# A minibinder interface on a DUF2147 protein

A phenylalanine stood out at this site, where a greasy loop of the target turned back into a strand. The target was a DUF2147 domain-containing protein from Alphaproteobacteria, and the binder was a 64-residue design with three helices.

Target sequence: MGTWLTDGGKSHVKIEPCGDKLCGAIVWLQEPNNEDGSAKLDVNNGDESLRGRPILGLGLLTNFAAKSASKWEGGRIYNPEDGKTYRSKLELVDPDTLKVSGCFLFFCKDQTWTRVQ

Starting binder: SPEYSEEEREVLRLMAEARAAGGEEAARIKREVRRRVRRAMYEMGNGAVLSEEERRELERALAQ

Computed backbone of the complex, before any changes:
Amino acid sequence: MGTWLTDGGKSHVKIEPCGDKLCGAIVWLQEPNNEDGSAKLDVNNGDESLRGRPILGLGLLTNFAAKSASKWEGGRIYNPEDGKTYRSKLELVDPDTLKVSGCFLFFCKDQTWTRVQ
Amino acid sequence: SPEYSEEEREVLRLMAEARAAGGEEAARIKREVRRRVRRAMYEMGNGAVLSEEERRELERALAQ
């Protein structure tokens, strides 16, 4: 599927098959370390046992089922900024532009990710 | 019908609880629902606020 620059430019997410679905993980961070030089950790996770894991390498996208050649649905996106997972969809708008939708209840917001590789 | 997350289910539970309550208790619960929805939209929208249409939809849902 490829590697994508997230909206805001803070990370790259590599999206690849995971079984018959798509999954995605952070493979690059613009700012990988805190001000004190330590690696950024998943400190906002609701599960205290997971808070020590690095943001770099973190799985963000899971369970995206193909709906068509350009659309995936039924997925989940984890946001380490608030420690929450949202229902999600993907649409390949063109070869280099990915629309990423996050949904909460009846509301959805779109982000635009751009291809790095 | 979507497979709601735990956070979404909690908000739906709070909305049902507000409907069963009255007066100040219902108002308190509705304020919490608004806060959670606004936070979720902000995080999903990379800093976005609720549009006027979205705000009206939320208020309609809370008025039920």

All binding verdicts here were computed from predicted structures, and nothing was measured.

That phenylalanine, target Phe107, followed Phe104, Leu105 and Phe106 in a hydrophobic ridge flanked by the target's charged Asp82, Lys84, Arg87 and Lys109. The binder's first helix lay against target Phe104 and Leu105, while its second and third met Phe107. Each round changed the current lead, meaning the best binder so far, and changes were carried forward only where stated.

## The hydrophobic ridge and its flanks

In round 1, Tyr4Met with Val11Trp gave a far poorer predicted binder. Binder Tyr4, in the opening loop, had rested on target Arg87 and Leu105, and Val11, in helix 1, on target Phe104 and Leu105. The variant could not be placed reliably. Tryptophan may have crowded the ridge, but losing the tyrosine ring could also have mattered.

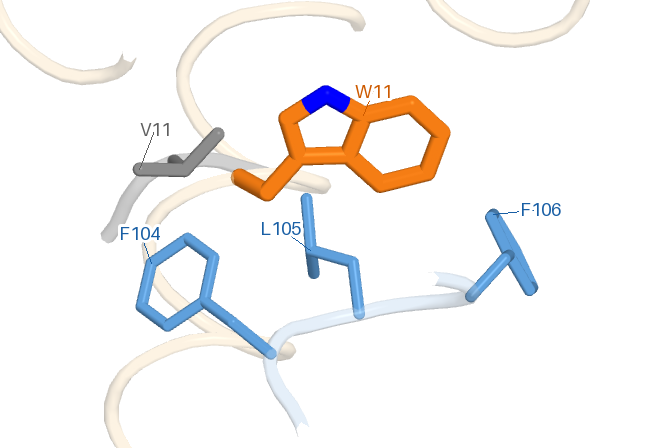
Val11Trp laid onto the earlier pose, with the old side chain gray, the new one orange, and target Phe104, Leu105 and Phe106 blue. Only one of the repeated predictions is pictured each time, with dashes for its possible hydrogen bonds; some don't hold up in repeat predictions, and the text doesn't count them.

Round 2 paired Val11Phe with Leu58Trp and was predicted to be very harmful. Binder Leu58, in helix 3, had only grazed target Phe107, and the variant had no trustworthy binding arrangement. Both aromatic replacements for Val11 were consistent with limited room there, although neither was tested alone.

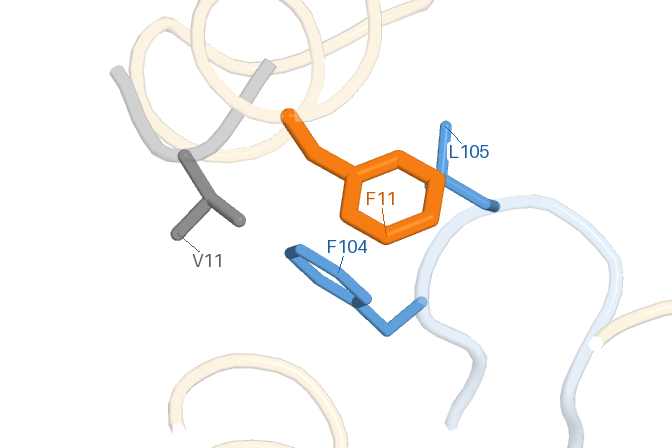
Val11Phe beside target Phe104 and Leu105.

Glu7Met and Met44Gln, in round 3, made a much poorer predicted binder. Binder Glu7, in helix 1, had formed a salt bridge with target Lys84 and touched Phe104. Binder Met44, in helix 2, had nestled against target Tyr86, Gly102, Cys103 and Phe104. No dependable complex emerged, perhaps because a charge pair was removed, a polar amide entered a largely nonpolar patch, or both.

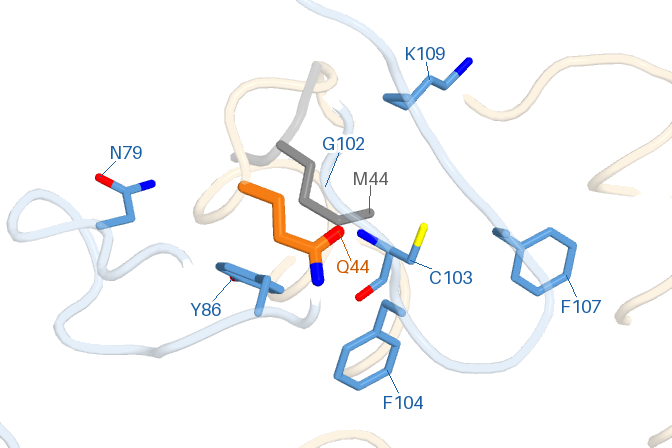
Met44Gln laid onto the earlier pose, among target residues including Tyr86, Gly102, Cys103 and Phe104.

## The charged rim

Round 4's Glu54Asp was predicted to be harmless but no real gain, so the current lead stayed. The shorter acid in helix 3 kept both the contact with target Phe107 and the salt bridge to Lys109, which may explain the tolerance. Among other shifts, target Lys84 traded its salt bridge with binder Glu7 for one with binder Glu43.

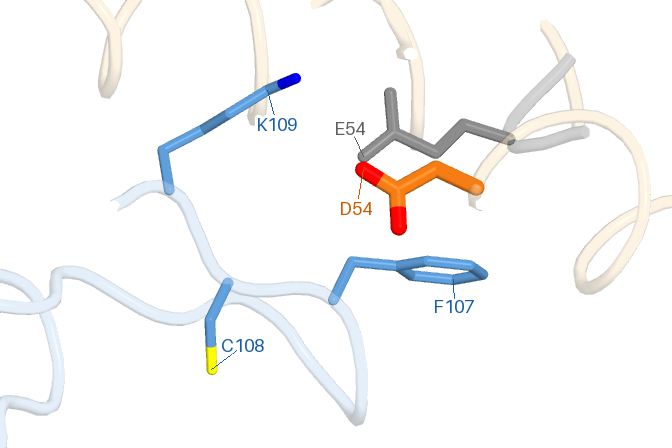
Glu54Asp with target Phe107, Cys108 and Lys109.

Ser5Lys, in round 5, was predicted to be severely harmful. The serine, in the binder's opening loop, had only brushed target Thr85, yet the variant's placement became uncertain. That faint contact did not explain the loss, though a positive charge near target Arg76 and Arg87 might have been repelled.

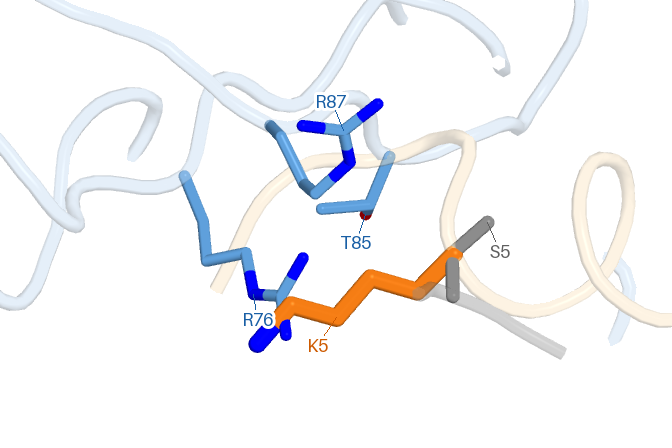
Ser5Lys laid onto the earlier pose near target Arg76, Thr85 and Arg87.

Round 6 introduced Glu43Asn and produced a better predicted binder, which became the current lead. The glutamate, in helix 2, had hydrogen-bonded to target Asn79 but sat close to the equally negative Asp82. Asparagine hydrogen-bonded to that aspartate and held a backbone hydrogen bond with Asn79. Replacing repulsion with a neutral polar partner probably supplied the benefit. Elsewhere, binder Val49 gained a backbone hydrogen bond with target Lys109.

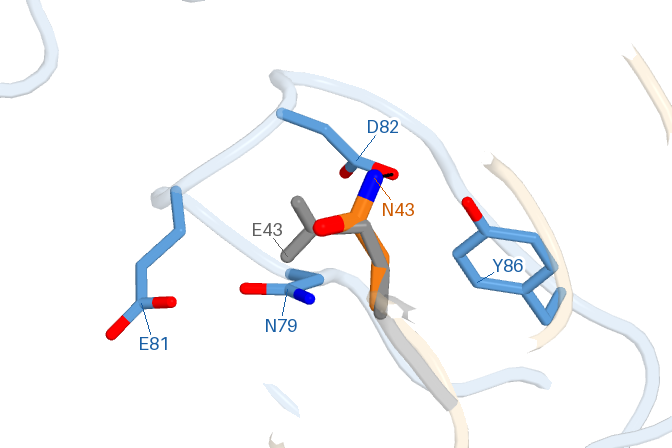
Glu43Asn with target Asn79, Glu81, Asp82 and Tyr86.

## The strand bearing target Phe107 and Lys109

In round 7, Ala48Tyr and Glu57Ile together were predicted to be helpful, and both joined Asn43 in the current lead. Binder Tyr48, in the loop after helix 2, lay against target Lys109, as alanine had. In helix 3, Glu57 had skimmed target Phe106 and Phe107, whereas isoleucine settled onto Phe107, a natural match of nonpolar surfaces. Binder Met44 lost its contact with target Phe104 and its backbone hydrogen bond with Gln111. This round alone could not divide the credit.

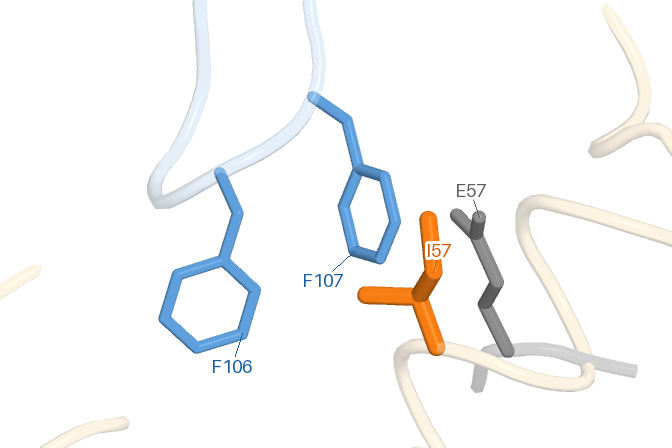
Glu57Ile beside target Phe106 and Phe107.

Val49Asp made round 8's design a poorer predicted binder. The loop valine had no consistent contact in the current lead, and aspartate only just reached target Lys109, while binder Tyr48 lost its hold on that lysine. The new charge may have disturbed the loop without earning a salt bridge.

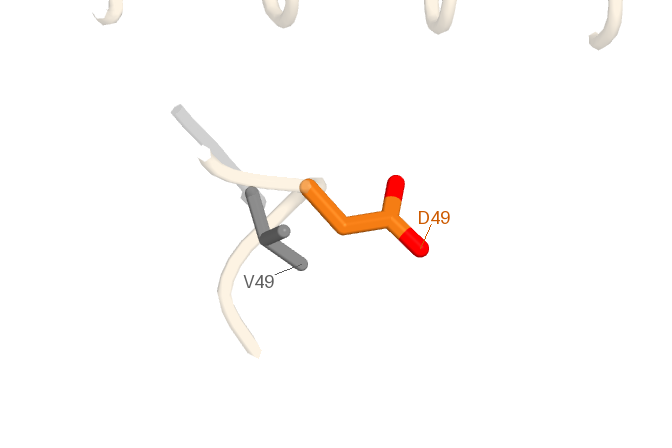
Val49Asp, with no target residue near enough to draw.

Round 9, Gly45Thr, was predicted to be harmful. The glycine in helix 2 had scarcely met target Lys109. Threonine made fuller contact, and binder Ile57 also reached target Phe106. These gains did not explain the result; possibly a branched residue suited the backbone near the helix end less well.

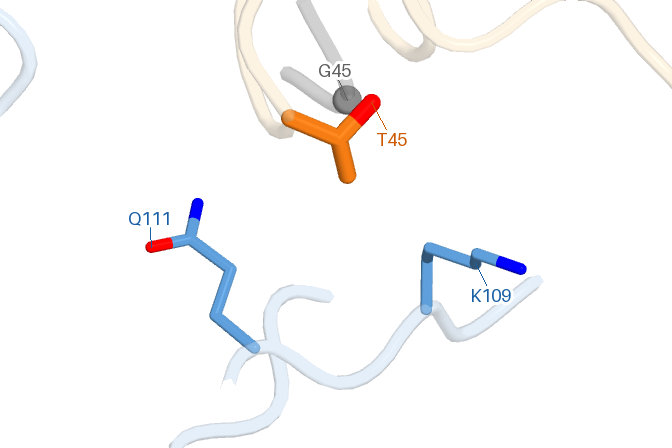
Gly45Thr near target Lys109 and Gln111.

Met15Leu and Tyr48Asp yielded a far poorer predicted binder in round 10. Binder Met15, in helix 1, had leaned on target Phe106, and Tyr48 on target Lys109, but their replacements made only glancing contact. Binder Glu8 also lost its close fit against target Arg87. Either shortened side chain could have been responsible, and Asp48 formed no salt bridge in return.

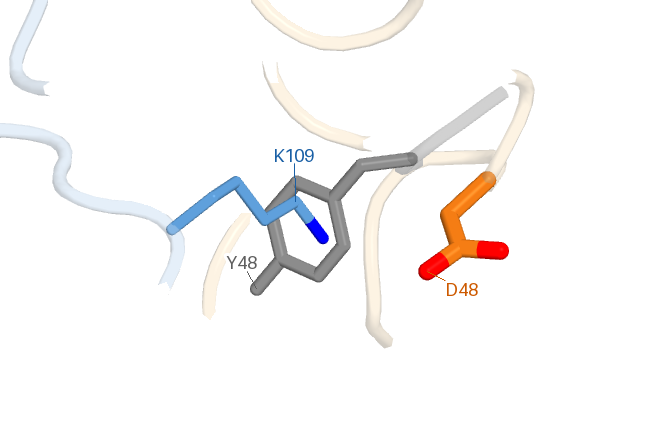
Tyr48Asp beside target Lys109.

In round 11, Tyr48Ile was predicted to be harmful. Isoleucine hardly reached target Lys109, which instead met binder Met41 and formed a salt bridge with binder Glu54. Hydrophobic character alone seemed insufficient here, perhaps because a long, flat ring covers a lysine's carbon chain better.

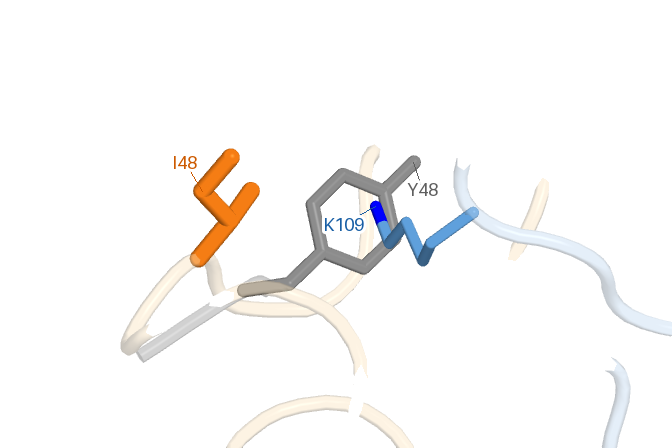
Tyr48Ile next to target Lys109.

Round 12's Leu58Tyr left a much poorer predicted binder. In the current lead, Leu58 sat against target Phe107, but tyrosine found no lasting partner. The binder shifted, parting its Glu54 and Ile57 from target Phe107 and its Tyr48 from target Lys109. The larger, more polar ring probably did not fit where helix 3 met the ridge, in keeping with the earlier variant containing Trp58.

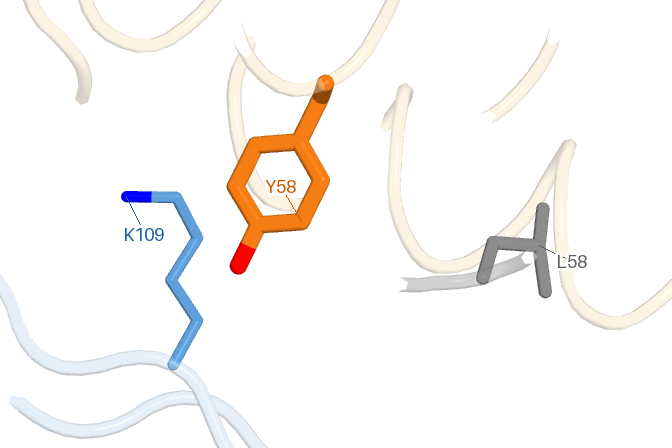
Leu58Tyr and target Lys109, with the old binder laid onto the new pose.

Tyr48Ala, a reversal made in round 13, was predicted to be harmful. Alanine still touched target Lys109, and binder Met41 and Met44 recovered the contacts they had before round 7. Because Ile57 stayed in place, this comparison showed that Tyr48 made its own contribution, plausibly through its broader surface.

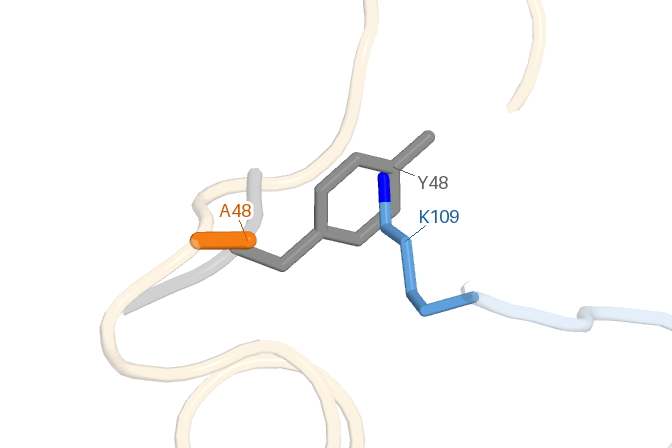
Tyr48Ala alongside target Lys109.

## Both faces of the ridge

Round 14 tried Leu12Ile, which was predicted to be neutral and was not kept. Both isomers contacted target Leu105 from helix 1, and binder Ile57 additionally met target Phe106. The position appeared to accept either shape of a medium-sized aliphatic side chain.

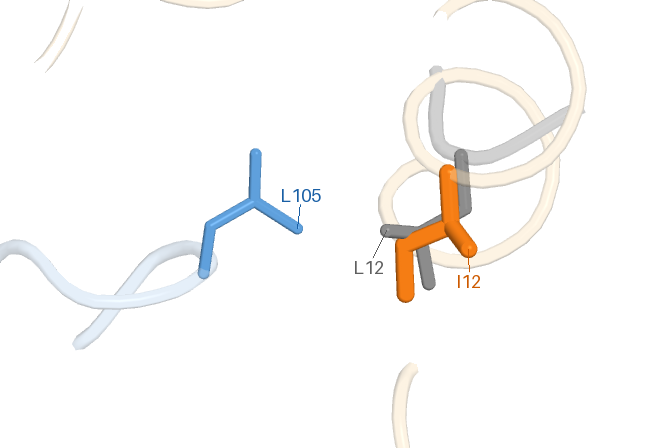
Leu12Ile against target Leu105.

With Leu50Phe, round 15 gave a poorer predicted binder. From the loop before helix 3, both leucine and phenylalanine touched target Phe107 only lightly, although binder Met44 regained target Phe104. The contacts offered no clear cause, but the added ring brought no closer aromatic pairing.

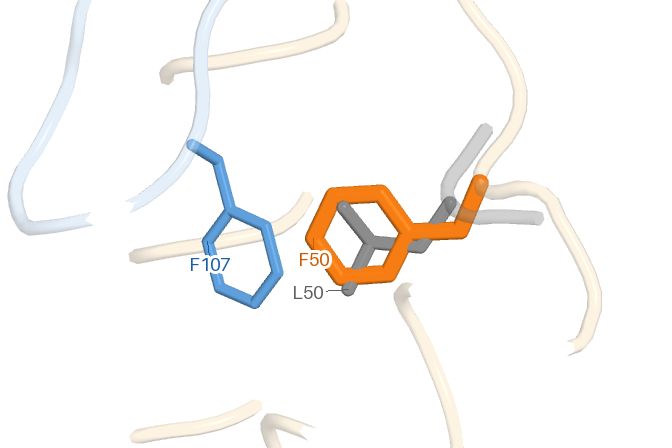
Leu50Phe near target Phe107.

Glu7Asp was predicted to be helpful in round 16 and entered the current lead. By then, binder Glu7 still touched target Phe104 but no longer held its original salt bridge with Lys84. Aspartate kept the Phe104 contact and restored that bridge, suggesting that the shorter acid placed its charge better.

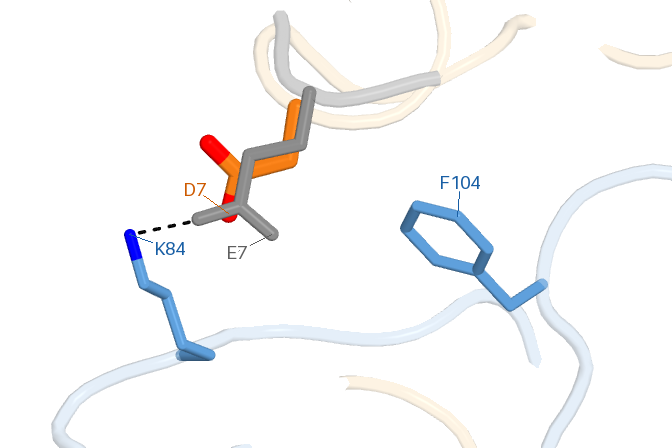
Glu7Asp with target Lys84 and Phe104.

In round 17, Met41Leu resulted in a poorer predicted binder. The methionine in helix 2 had reached both target Phe107 and Cys108, while leucine kept only Phe107. The reach of a flexible, unbranched side chain probably mattered along this strand.

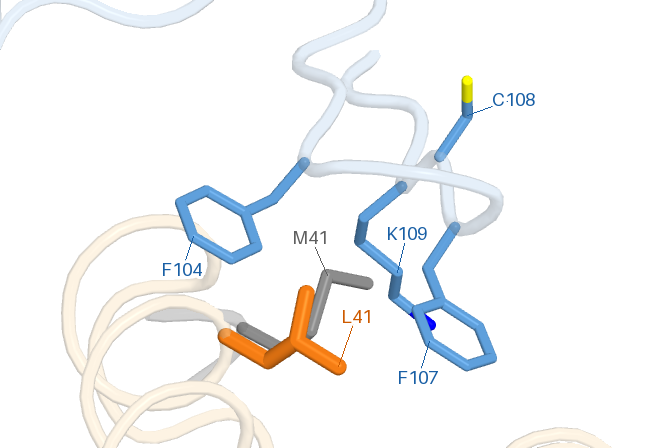
Met41Leu with target Phe104, Phe107, Cys108 and Lys109.

## The whole interface

The best design overall came from round 16 and carried Glu7Asp, Glu43Asn, Ala48Tyr and Glu57Ile. It was a far better predicted binder than the starting design, with a confidently modelled interface.

Final binder: SPEYSEDEREVLRLMAEARAAGGEEAARIKREVRRRVRRAMYNMGNGYVLSEEERRILERALAQ

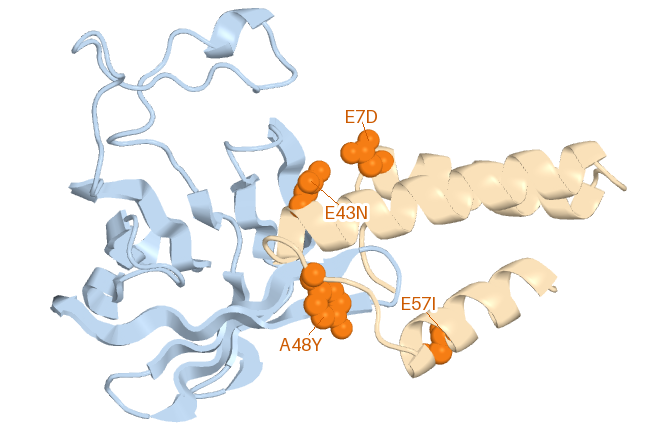
The final complex, with the target pale blue, the binder pale orange and the side chains that differ from the start as orange spheres.

The predictions favored a close-fitting, mostly aliphatic cradle around the target's ridge. Binder Val11, Leu12 and Ala40 covered target Phe104 and Leu105. Binder Val37, Met41, Leu50, Ile57 and Leu58 surrounded target Phe107, while Ile57 and Ala61 met target Phe106. Methionine was preferred to leucine at binder position 41, and Met44 extended to target Tyr86, Gly102 and Cys103.

At the rim, the predictions favored a short acid at binder position 7 for target Lys84, a neutral amide at 43 beside target Asp82, and tyrosine at 48 against target Lys109. Either acid served at binder position 54. Binder Glu8, never varied, retained a salt bridge with target Arg87 and a hydrogen bond to the Leu105 backbone.

On the binder, the predictions disfavored lysine at 5, threonine at 45, aspartate at 49, smaller residues at 48, and aromatic replacements for the leucines at 50 and 58. Large rings at 11 and glutamine at 44 were also suspect, though they appeared only in paired changes.